Designing an antibody Fv against the toxin YoeB

YoeB is the ribonuclease toxin of a bacterial toxin-antitoxin pair. The site in question combines an exposed loop with a neighbouring hydrophobic patch of beta sheet, bordered by acidic residues.

Target sequence: MQTKIIQWDFDAWEDYLYWQTQDKKMLKKINQLVKDISRNPFEGIGKPEPLKGNLTGFWSRRIDGEHRLVYAVEDDKVLIFSCKGHYDD

Starting Fv: VH: EVQLVQSGAEVKKPGESLKISCKGSGYTSRFYSIGWVRQMPGKGLEWMGYIVIGYSYPRYSEKFKVQVTISADKSISTAYLQWSSLKASDTAMYYCARAVHDEQKRTYGWVWGQGTLVTVSS VL: DIVMTQTPLSLSVTPGQPASISCRSSQSLLHKEDDYLLHWYLQKPGQSPQLLIYEASNRASGVPDRFSGSGSGTDFTLKISRVEAEDVGVYYCMQDLQLPLTFGQGTKVEIK

Backbone model:
């Protein structure tokens, strides 16, 4: 089944807009990750890993050493929750 | 100290709506989840779903997905469990629980509220 | 869904004697290459559940050392080296590796 919807949490969209004005290389990496997630939600670039504890059911991919893309997959949707900072605090 | 305080016991009739609450205090983490667990009389524990407060996004067990609504008000650190139309089979104890992830204390798992008894009878 | 199966479902134990509870999962609970996301809870009569053991073998804060957890893959064990009256209640294993989170059926421990 193909992913048909990519849904952005509003805070994640604000992260995306931040990168659009502050660092285009980060934006390019995020675009590559989202595209890869839409095709292969659980494998691929950015060292996809399932999260645990507070975030069981969510996944992350590395944008760089500091920043992570946090997402979930439901049915035919990919839900993007964050693309700036790290979820471990 | 993390604490979860639930709203009081409820006695309802079939068909009525209900919204119960779980208010947290003592939080130190930026992200936290509040889960809901049902315990039917004399039975075991069943995970219903959770909400991650930082993202305001509920996730459901398939069994409960259409039966209840989980929501939160981040400004007051409160999660809710809601029925639009109660059934007698909804009679149970309902616990909220918070996932705890504290690397310094090496604590993982859930801290539980005191429970809310919901009785639905005609 | 990951099915969690506890045995026995009931134990009647003489005070001071050991007790052992098994939990088996329908698939491995290994997270990455490091952690088994299997936890043990005790629900004492009239109380909400409380955490005893997290990630298979780590005792939660304040839990007496007579409680220990072990196991890997799909097979996990909770042991009480010397059962005391305060240990009465229902013990549950639980996994949070994936959604839905699932519990074992519970093991009722009583003093005889």
């Amino acid at each position: 089944m193909q992913t048909k919807i990519i849904q952005w949490d509003f805070d994640a969209w604000e992260d995306y807009l931040y990168w659009q004005t502050q660092d285009k290389k980060m934006l390019k990496k995020i675009n590559q990750l989202v595209k890869d997630i839409s095709r292969n939600p659980f494998e691929g670039i950015g060292k996809p890993e399932p999260l645990k504890g507070n975030l069981t059911g969510f996944w992350s991919r590395r944008i760089d050493g500091e920043h992570r893309l946090v997402y979930a997959v439901e049915d035919d949707k990919v839900l993007i929750f964050s693309c700036k900072g790290h979820y471990d605090d | 100290e993390v604490q979860l305080v639930q709203s009081g016991a409820e006695v309802k009739k079939p068909g009525e709506s209900l919204k119960i609450s779980c208010k947290g205090s003592g939080y130190t983490s930026r992200f936290y989840s509040i889960g809901w667990v049902r315990q039917m009389p004399g039975k075991g524990l069943e995970w219903m779903g959770y909400i991650v407060i930082g993202y305001s996004y509920p996730r459901y067990s398939e069994k409960f997905k259409v039966q209840v609504t989980i929501s939160a008000d981040k400004s007051i650190s409160t999660a809710y469990l809601q029925w639009s139309s109660l059934k007698a089979s909804d009679t149970a104890m309902y616990y909220c629980a918070r996932a705890v992830h504290d690397e310094q204390k090496r604590t993982y798992g859930w801290v539980w509220g005191q429970g809310t008894l919901v009785t639905v009878s005609s | 869904d990951i099915v969690m199966t506890q045995t026995p479902l009931s134990l009647s134990v003489t005070p001071g004697q050991p007790a052992s509870i098994s939990c088996r999962s329908s698939q491995s609970l290994l997270h990455k290459e490091d952690d088994y996301l299997l936890h043990w809870y005790l629900q004492k009569p009239g109380q909400s559940p409380q955490l005893l053991i997290y990630e298979a073998s780590n005792r939660a804060s304040g839990v007496p050392d007579r409680f220990s957890g072990s196991g890997s893959g799909t097979d996990f064990t909770l042991k009480i080296s010397r059962v005391e009256a305060e240990d009465v209640g229902v013990y549950y294993c639980m996994q949070d590796l994936q959604l839905p989170l699932t519990f074992g059926q519970g093991t009722k421990v009583e003093i005889k």

All structures and binding effects here are computer predictions, not measurements. Binder residues carry H: or L: for the heavy or light chain and are numbered sequentially along each; unprefixed residues are the target's. Each mutant is compared with the reference, meaning the best design so far.

The first mutant combines H:R30S and H:R59K. H:Arg30 only grazes His86 and Asp89, while H:Arg59 pairs with Glu74 and hydrogen-bonds to the Gly57 backbone. The mutations leave the Fv a weaker predicted binder. Serine makes no lasting contact, and lysine keeps the salt bridge but loses the backbone bond, perhaps because it lacks arginine's broad spread of donors.

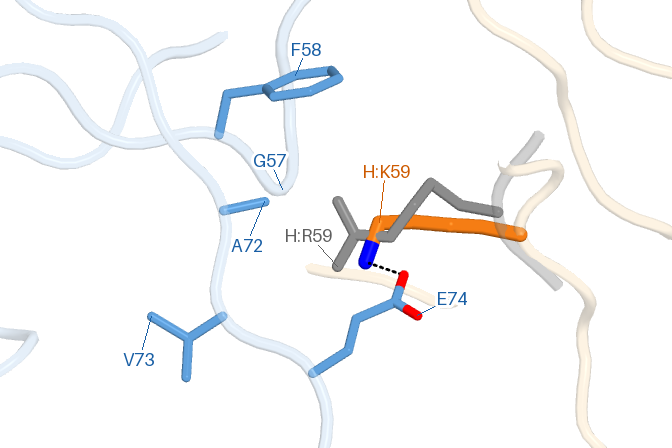
H:R59K near Gly57 and Glu74, with the old side chain gray, the new one orange and target residues blue. In every panel, a dashed line is a polar contact in that particular model; the text counts only contacts that most of the models share.

Next come H:Y55E and H:Y57T. H:Tyr55 rests on Phe58, Val70 and Phe81, and H:Tyr57 covers Leu79 and Phe81 while bonding to Glu74. What follows in the model is impaired binding. Glutamate merely brushes Asp9, and threonine bonds to Gln7. Stripping both rings from the hydrophobic patch is the likely cost.

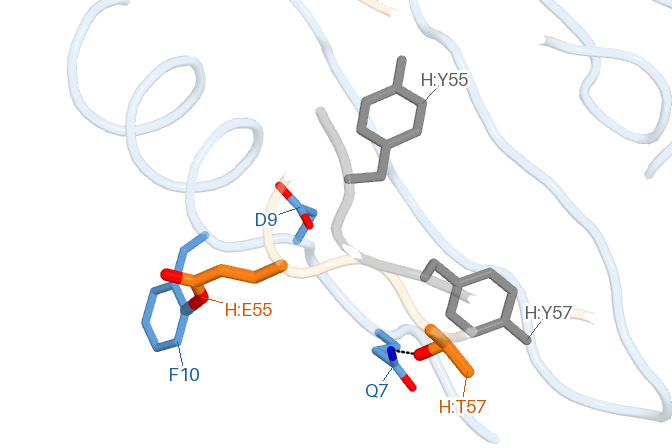
H:Y55E and H:Y57T near Gln7, Asp9 and Phe10, with the old binder laid onto the new pose.

H:R30F replaces the arginine skimming His86 and Asp89, and L:K32L replaces a lysine paired with Glu49. Given both, the Fv is predicted to bind worse. Phenylalanine finds no steady partner, and leucine lies against Glu49 and Pro50. This polar rim may offer little reward for greasy side chains.

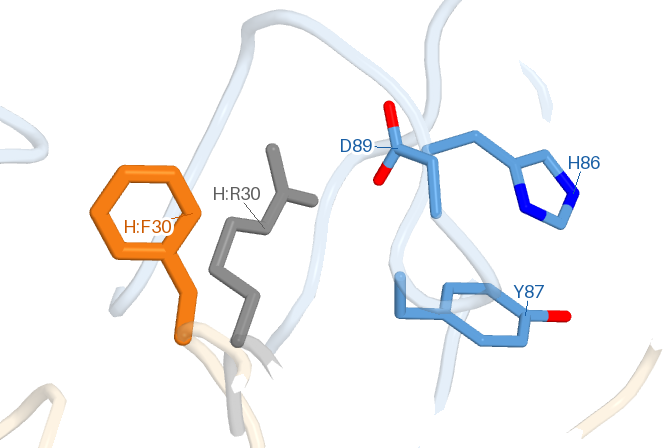
H:R30F beside His86, Tyr87 and Asp89.

H:F31Y alters a ring that sits on Tyr87, and L:L99N a leucine lying over Thr56 and Gly57. Binding is expected to decrease relative to the reference, still the starting Fv. Tyrosine keeps the position's backbone bond to Asn54 but leans on Leu55 instead, while asparagine hardly reaches the loop. Added polarity may spoil the packing at either position.

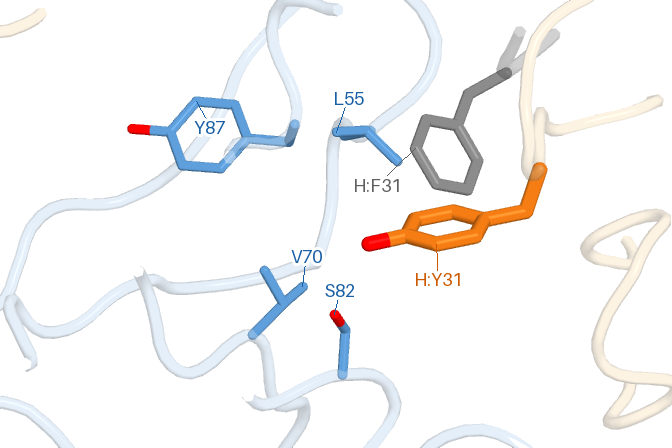
H:F31Y among Leu55, Val70, Ser82 and Tyr87.

H:V52L enlarges a valine touching Leu55 and Phe58, and L:E33S replaces a glutamate with no stable contact. This leaves a stronger predicted binder, which becomes the reference. Leucine spans Phe58 and Phe81, and serine hydrogen-bonds to Lys52. Elsewhere, H:Phe31 gains Leu55 and Val70 and H:Arg30 pairs with Asp15, though L:Lys32 loses its salt bridge. Better filling of the patch, the new bond to Lys52, or both could be responsible.

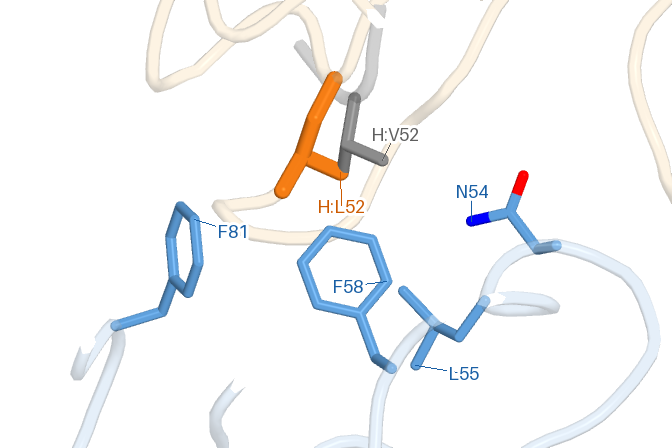
H:V52L beside Leu55, Phe58 and Phe81.

The binder is then changed by H:S33P and L:D96L. In the reference, H:Ser33 bonds to the Asn54 backbone, and the backbone of L:Asp96 bonds to Thr56. The predicted consequence is severe impairment. Leucine preserves the Thr56 bond and adds contact with Gly53, but proline only rests against Asn54, and H:Phe31 also loses its bond there. Proline's inability to donate a hydrogen bond is a plausible cause, although the leucine may contribute.

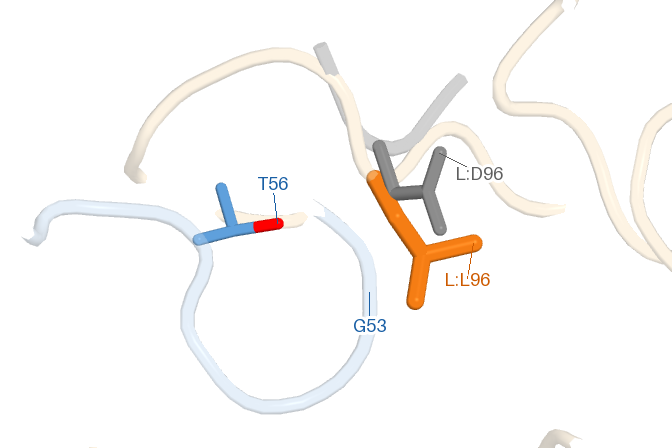
L:D96L next to Gly53 and Thr56.

H:F31N removes the ring now nestled among Leu55, Val70, Ser82 and Tyr87, while L:D35W removes an aspartate paired with Lys52. With these, the Fv is expected to bind worse. Asparagine retains only Leu55 and the backbone bond to Asn54. Tryptophan scarcely meets Lys52, which also loses its bond to L:Ser33. Lost packing and lost charge pairing could both matter.

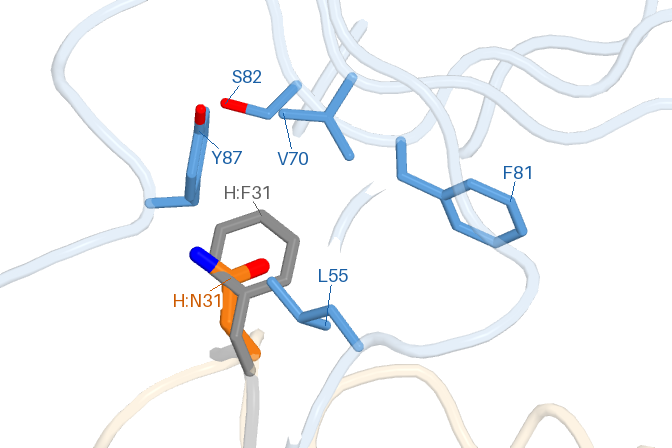
H:F31N among Leu55, Val70, Phe81, Ser82 and Tyr87.

L:D34G and L:Y36N change residues with no steady hold on the target. Predicted binding stays about level, and the reference is kept. Neither replacement makes lasting contact, suggesting that these side chains matter little to the interface.

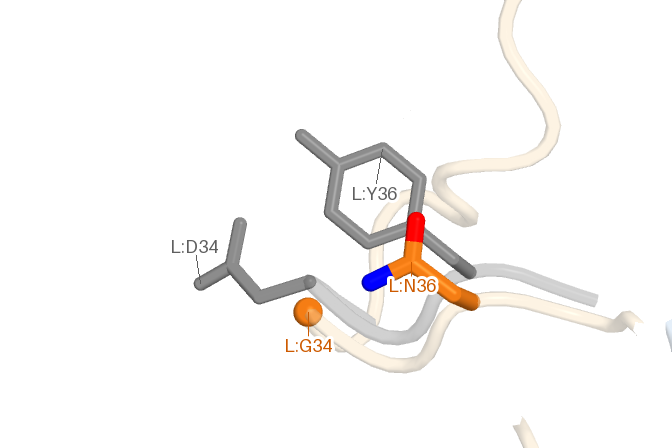
L:D34G and L:Y36N, with no target residue close enough to draw.

H:Y32S and L:L97F alter residues that graze Asn54 and Thr56, respectively. They leave a roughly equal predicted binder and are not carried forward. The new side chains touch the same partners just as lightly, so size seems unimportant at these fringe positions.

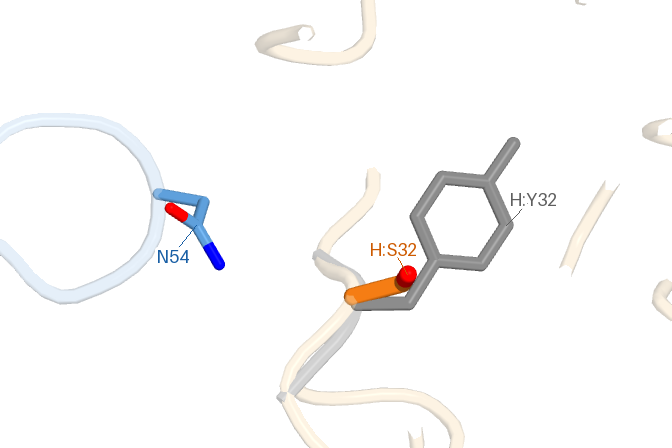
H:Y32S near Asn54.

Another mutant carries H:R30K and H:R98Q. H:Arg30 pairs with Asp15, whereas H:Arg98 only brushes Asn54. The computed result is essentially no net effect, so the reference stands. Lysine just reaches Ser82, and glutamine has no stable partner. The salt bridge from position H:30 appears dispensable.

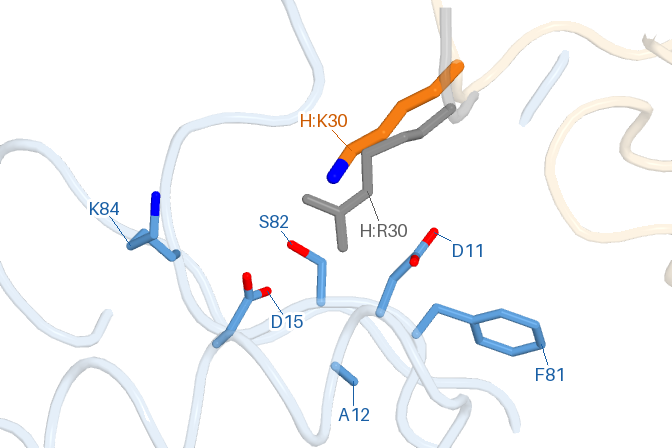
H:R30K near Asp11, Asp15, Ser82 and Lys84.

H:S33T adds a methyl to the serine bonded to the Asn54 backbone, and H:L52V reverts the leucine on Phe58 and Phe81. Given this pair, the Fv is predicted to bind far worse. Threonine keeps the bond, but valine trades Phe81 for Leu55. H:Phe31 loses its Asn54 bond, and H:Tyr57 no longer packs against Phe58 and Glu74. The shorter valine may loosen the hydrophobic cluster, though its effect is not separated from threonine's.

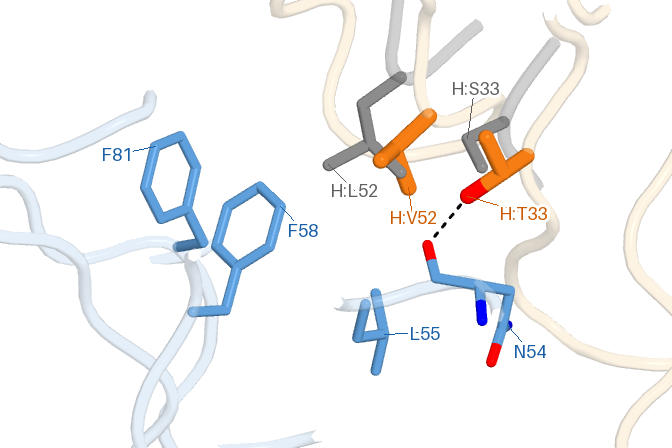
H:L52V and H:S33T with Asn54, Leu55, Phe58 and Phe81.

Now consider H:G54R with H:Y55A. The glycine has no steady contact, while the tyrosine lies on Asp9 and Phe81 and bonds to the Phe81 backbone. Binding is expected to increase, and this mutant becomes the reference. Arginine takes over that backbone bond and replaces H:Arg30 as Asp15's partner, while alanine still touches Asp9 and Phe81. Framework residue H:Lys74 also pairs with Asp11. Positive charge probably suits this acidic edge, and arginine may make the tyrosine unnecessary. H:Phe31 loses its Asn54 bond here too, so that loss alone is unlikely to explain the earlier large drops.

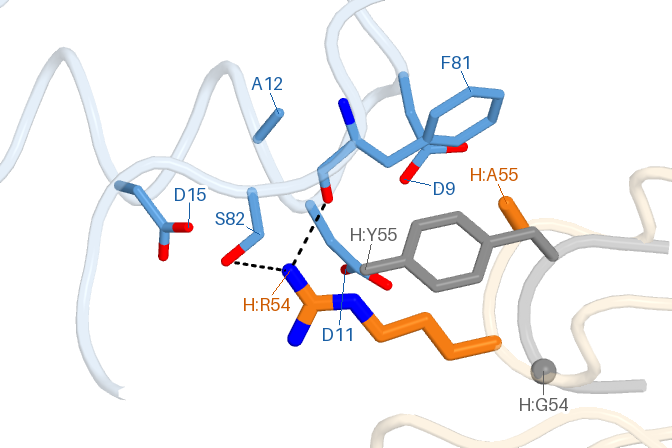
H:Y55A and H:G54R near Asp9, Asp11, Asp15 and Phe81.

H:Y50H changes a tyrosine that contacts Asn54, Thr56 and Phe58 and bonds to the Thr56 backbone; H:Y57F deletes a hydroxyl bonded to Glu74. They leave an about equally good predicted binder and are not kept. Histidine makes only glancing contact, while phenylalanine preserves the packing on Phe58, Glu74, Leu79 and Phe81. The ring seems to be what counts at H:57. The contacts do not explain the tolerance at H:50.

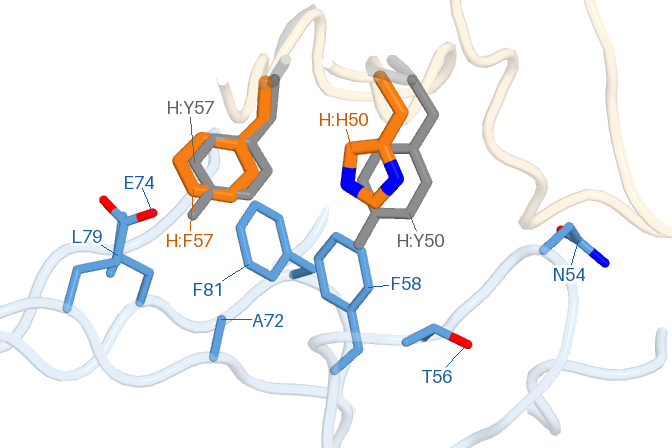
H:Y57F and H:Y50H with Thr56, Phe58, Glu74, Leu79 and Phe81.

The binder next receives H:R54H and L:K32I. H:Arg54 engages Asp15 and the Phe81 backbone, and L:Lys32 now bonds to the Pro48 backbone and rests on Pro50. What follows is weaker modelled binding. Histidine keeps the Phe81 bond and touches Asp11 but cedes Asp15 to H:Arg30. Isoleucine sits on Glu49 and Pro50 without the Pro48 bond. Both positions plausibly prefer a long, positively charged donor.

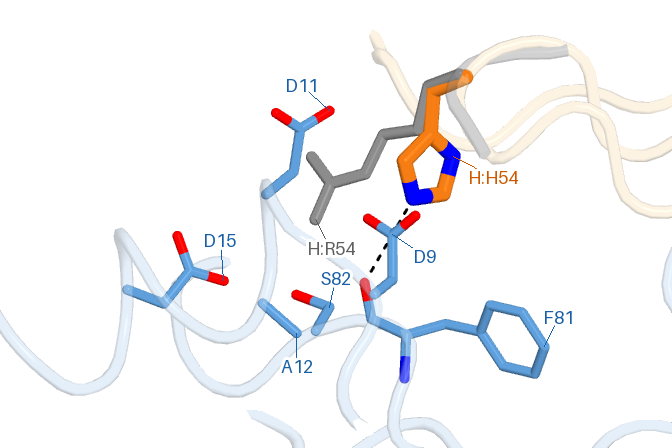
H:R54H near Asp11, Asp15 and Phe81.

L:L99Y and L:L101T replace leucines that both press on Thr56, with L:Leu99 also covering Gly57. With these mutations, the Fv is predicted to bind worse. Tyrosine only skims the loop and threonine loses steady contact, suggesting that leucine's shape fits this stretch better.

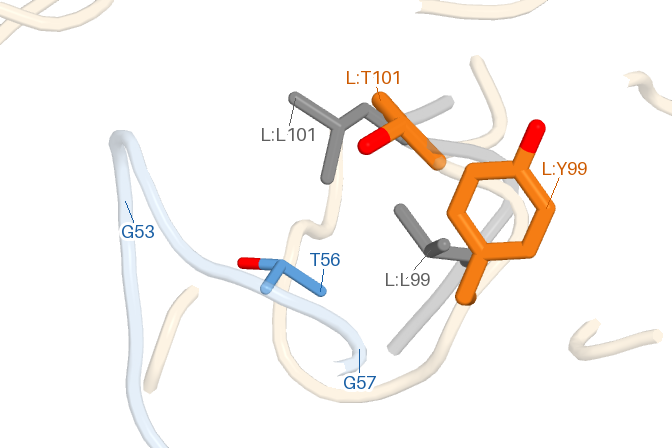
L:L99Y and L:L101T beside Gly53, Thr56 and Gly57.

H:S33T is also tried with H:H101D. The serine packs against and hydrogen-bonds to Asn54, and the histidine's backbone bonds to Asp89. Binding is expected to increase relative to the reference, and both mutations are kept. Threonine adds a further bond to Asn54, and H:Arg30 reaches the His86 backbone. Aspartate sits near the like-charged Asp88, so its contacts suggest no benefit. A better grip on Asn54 may help, but threonine also appeared in a far worse mutant, so any advantage probably depends on neighbours such as H:Leu52.

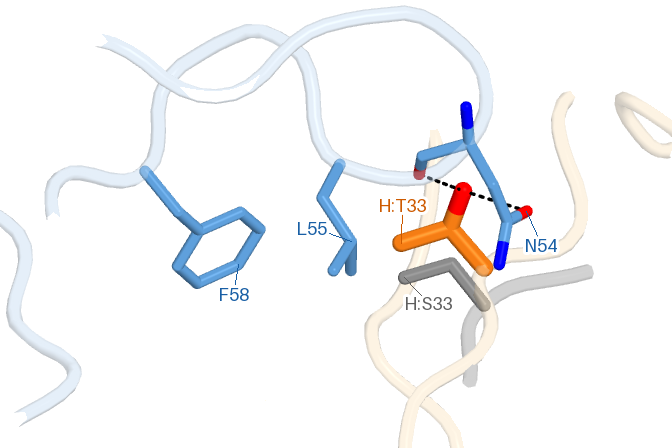
H:S33T beside Asn54, Leu55 and Phe58.

That mutant is the best overall and is predicted to bind far better than the start, with a confidently modelled interface. It carries H:S33T, H:V52L, H:G54R, H:Y55A, H:H101D and L:E33S.

Final Fv: VH: EVQLVQSGAEVKKPGESLKISCKGSGYTSRFYTIGWVRQMPGKGLEWMGYILIRASYPRYSEKFKVQVTISADKSISTAYLQWSSLKASDTAMYYCARAVDDEQKRTYGWVWGQGTLVTVSS VL: DIVMTQTPLSLSVTPGQPASISCRSSQSLLHKSDDYLLHWYLQKPGQSPQLLIYEASNRASGVPDRFSGSGSGTDFTLKISRVEAEDVGVYYCMQDLQLPLTFGQGTKVEIK

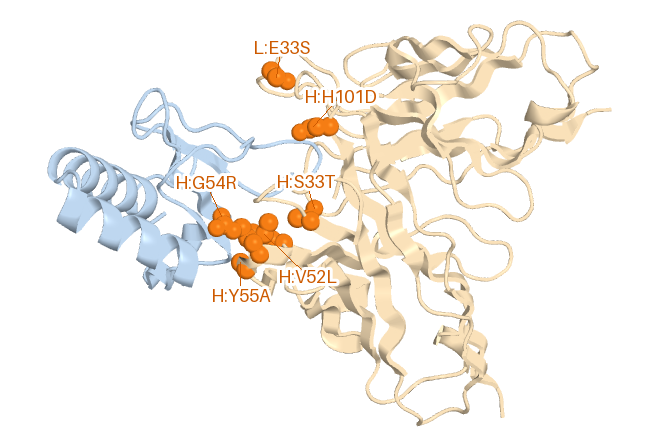
The final complex, with the target pale blue, the binder pale orange and side chains that differ from the start as orange spheres.

So what does YoeB want? The mutations came in pairs, so single-position preferences remain inferences. The predictions favor hydrophobic cover over Leu55, Phe58, Val70, Leu79 and Phe81, supplied by phenylalanine at H:31, leucine at H:52 and an aromatic ring at H:57. At the acidic border they favor arginine at H:59 for Glu74 and at H:54 for Asp15 or, in the final model, Asp11. With that arginine present, alanine suffices at H:55.

Along the loop, they favor a small hydroxyl side chain at H:33 for Asn54, leucines at L:99 and L:101 against Thr56, lysine at L:32, and L:Ser33, L:Asp35 and L:Glu55 around Lys52. They argue against proline at H:33, more polar residues at H:31, shortening H:52, removing both rings at H:55 and H:57, and swapping the charges at L:32 or L:35 for hydrophobic groups.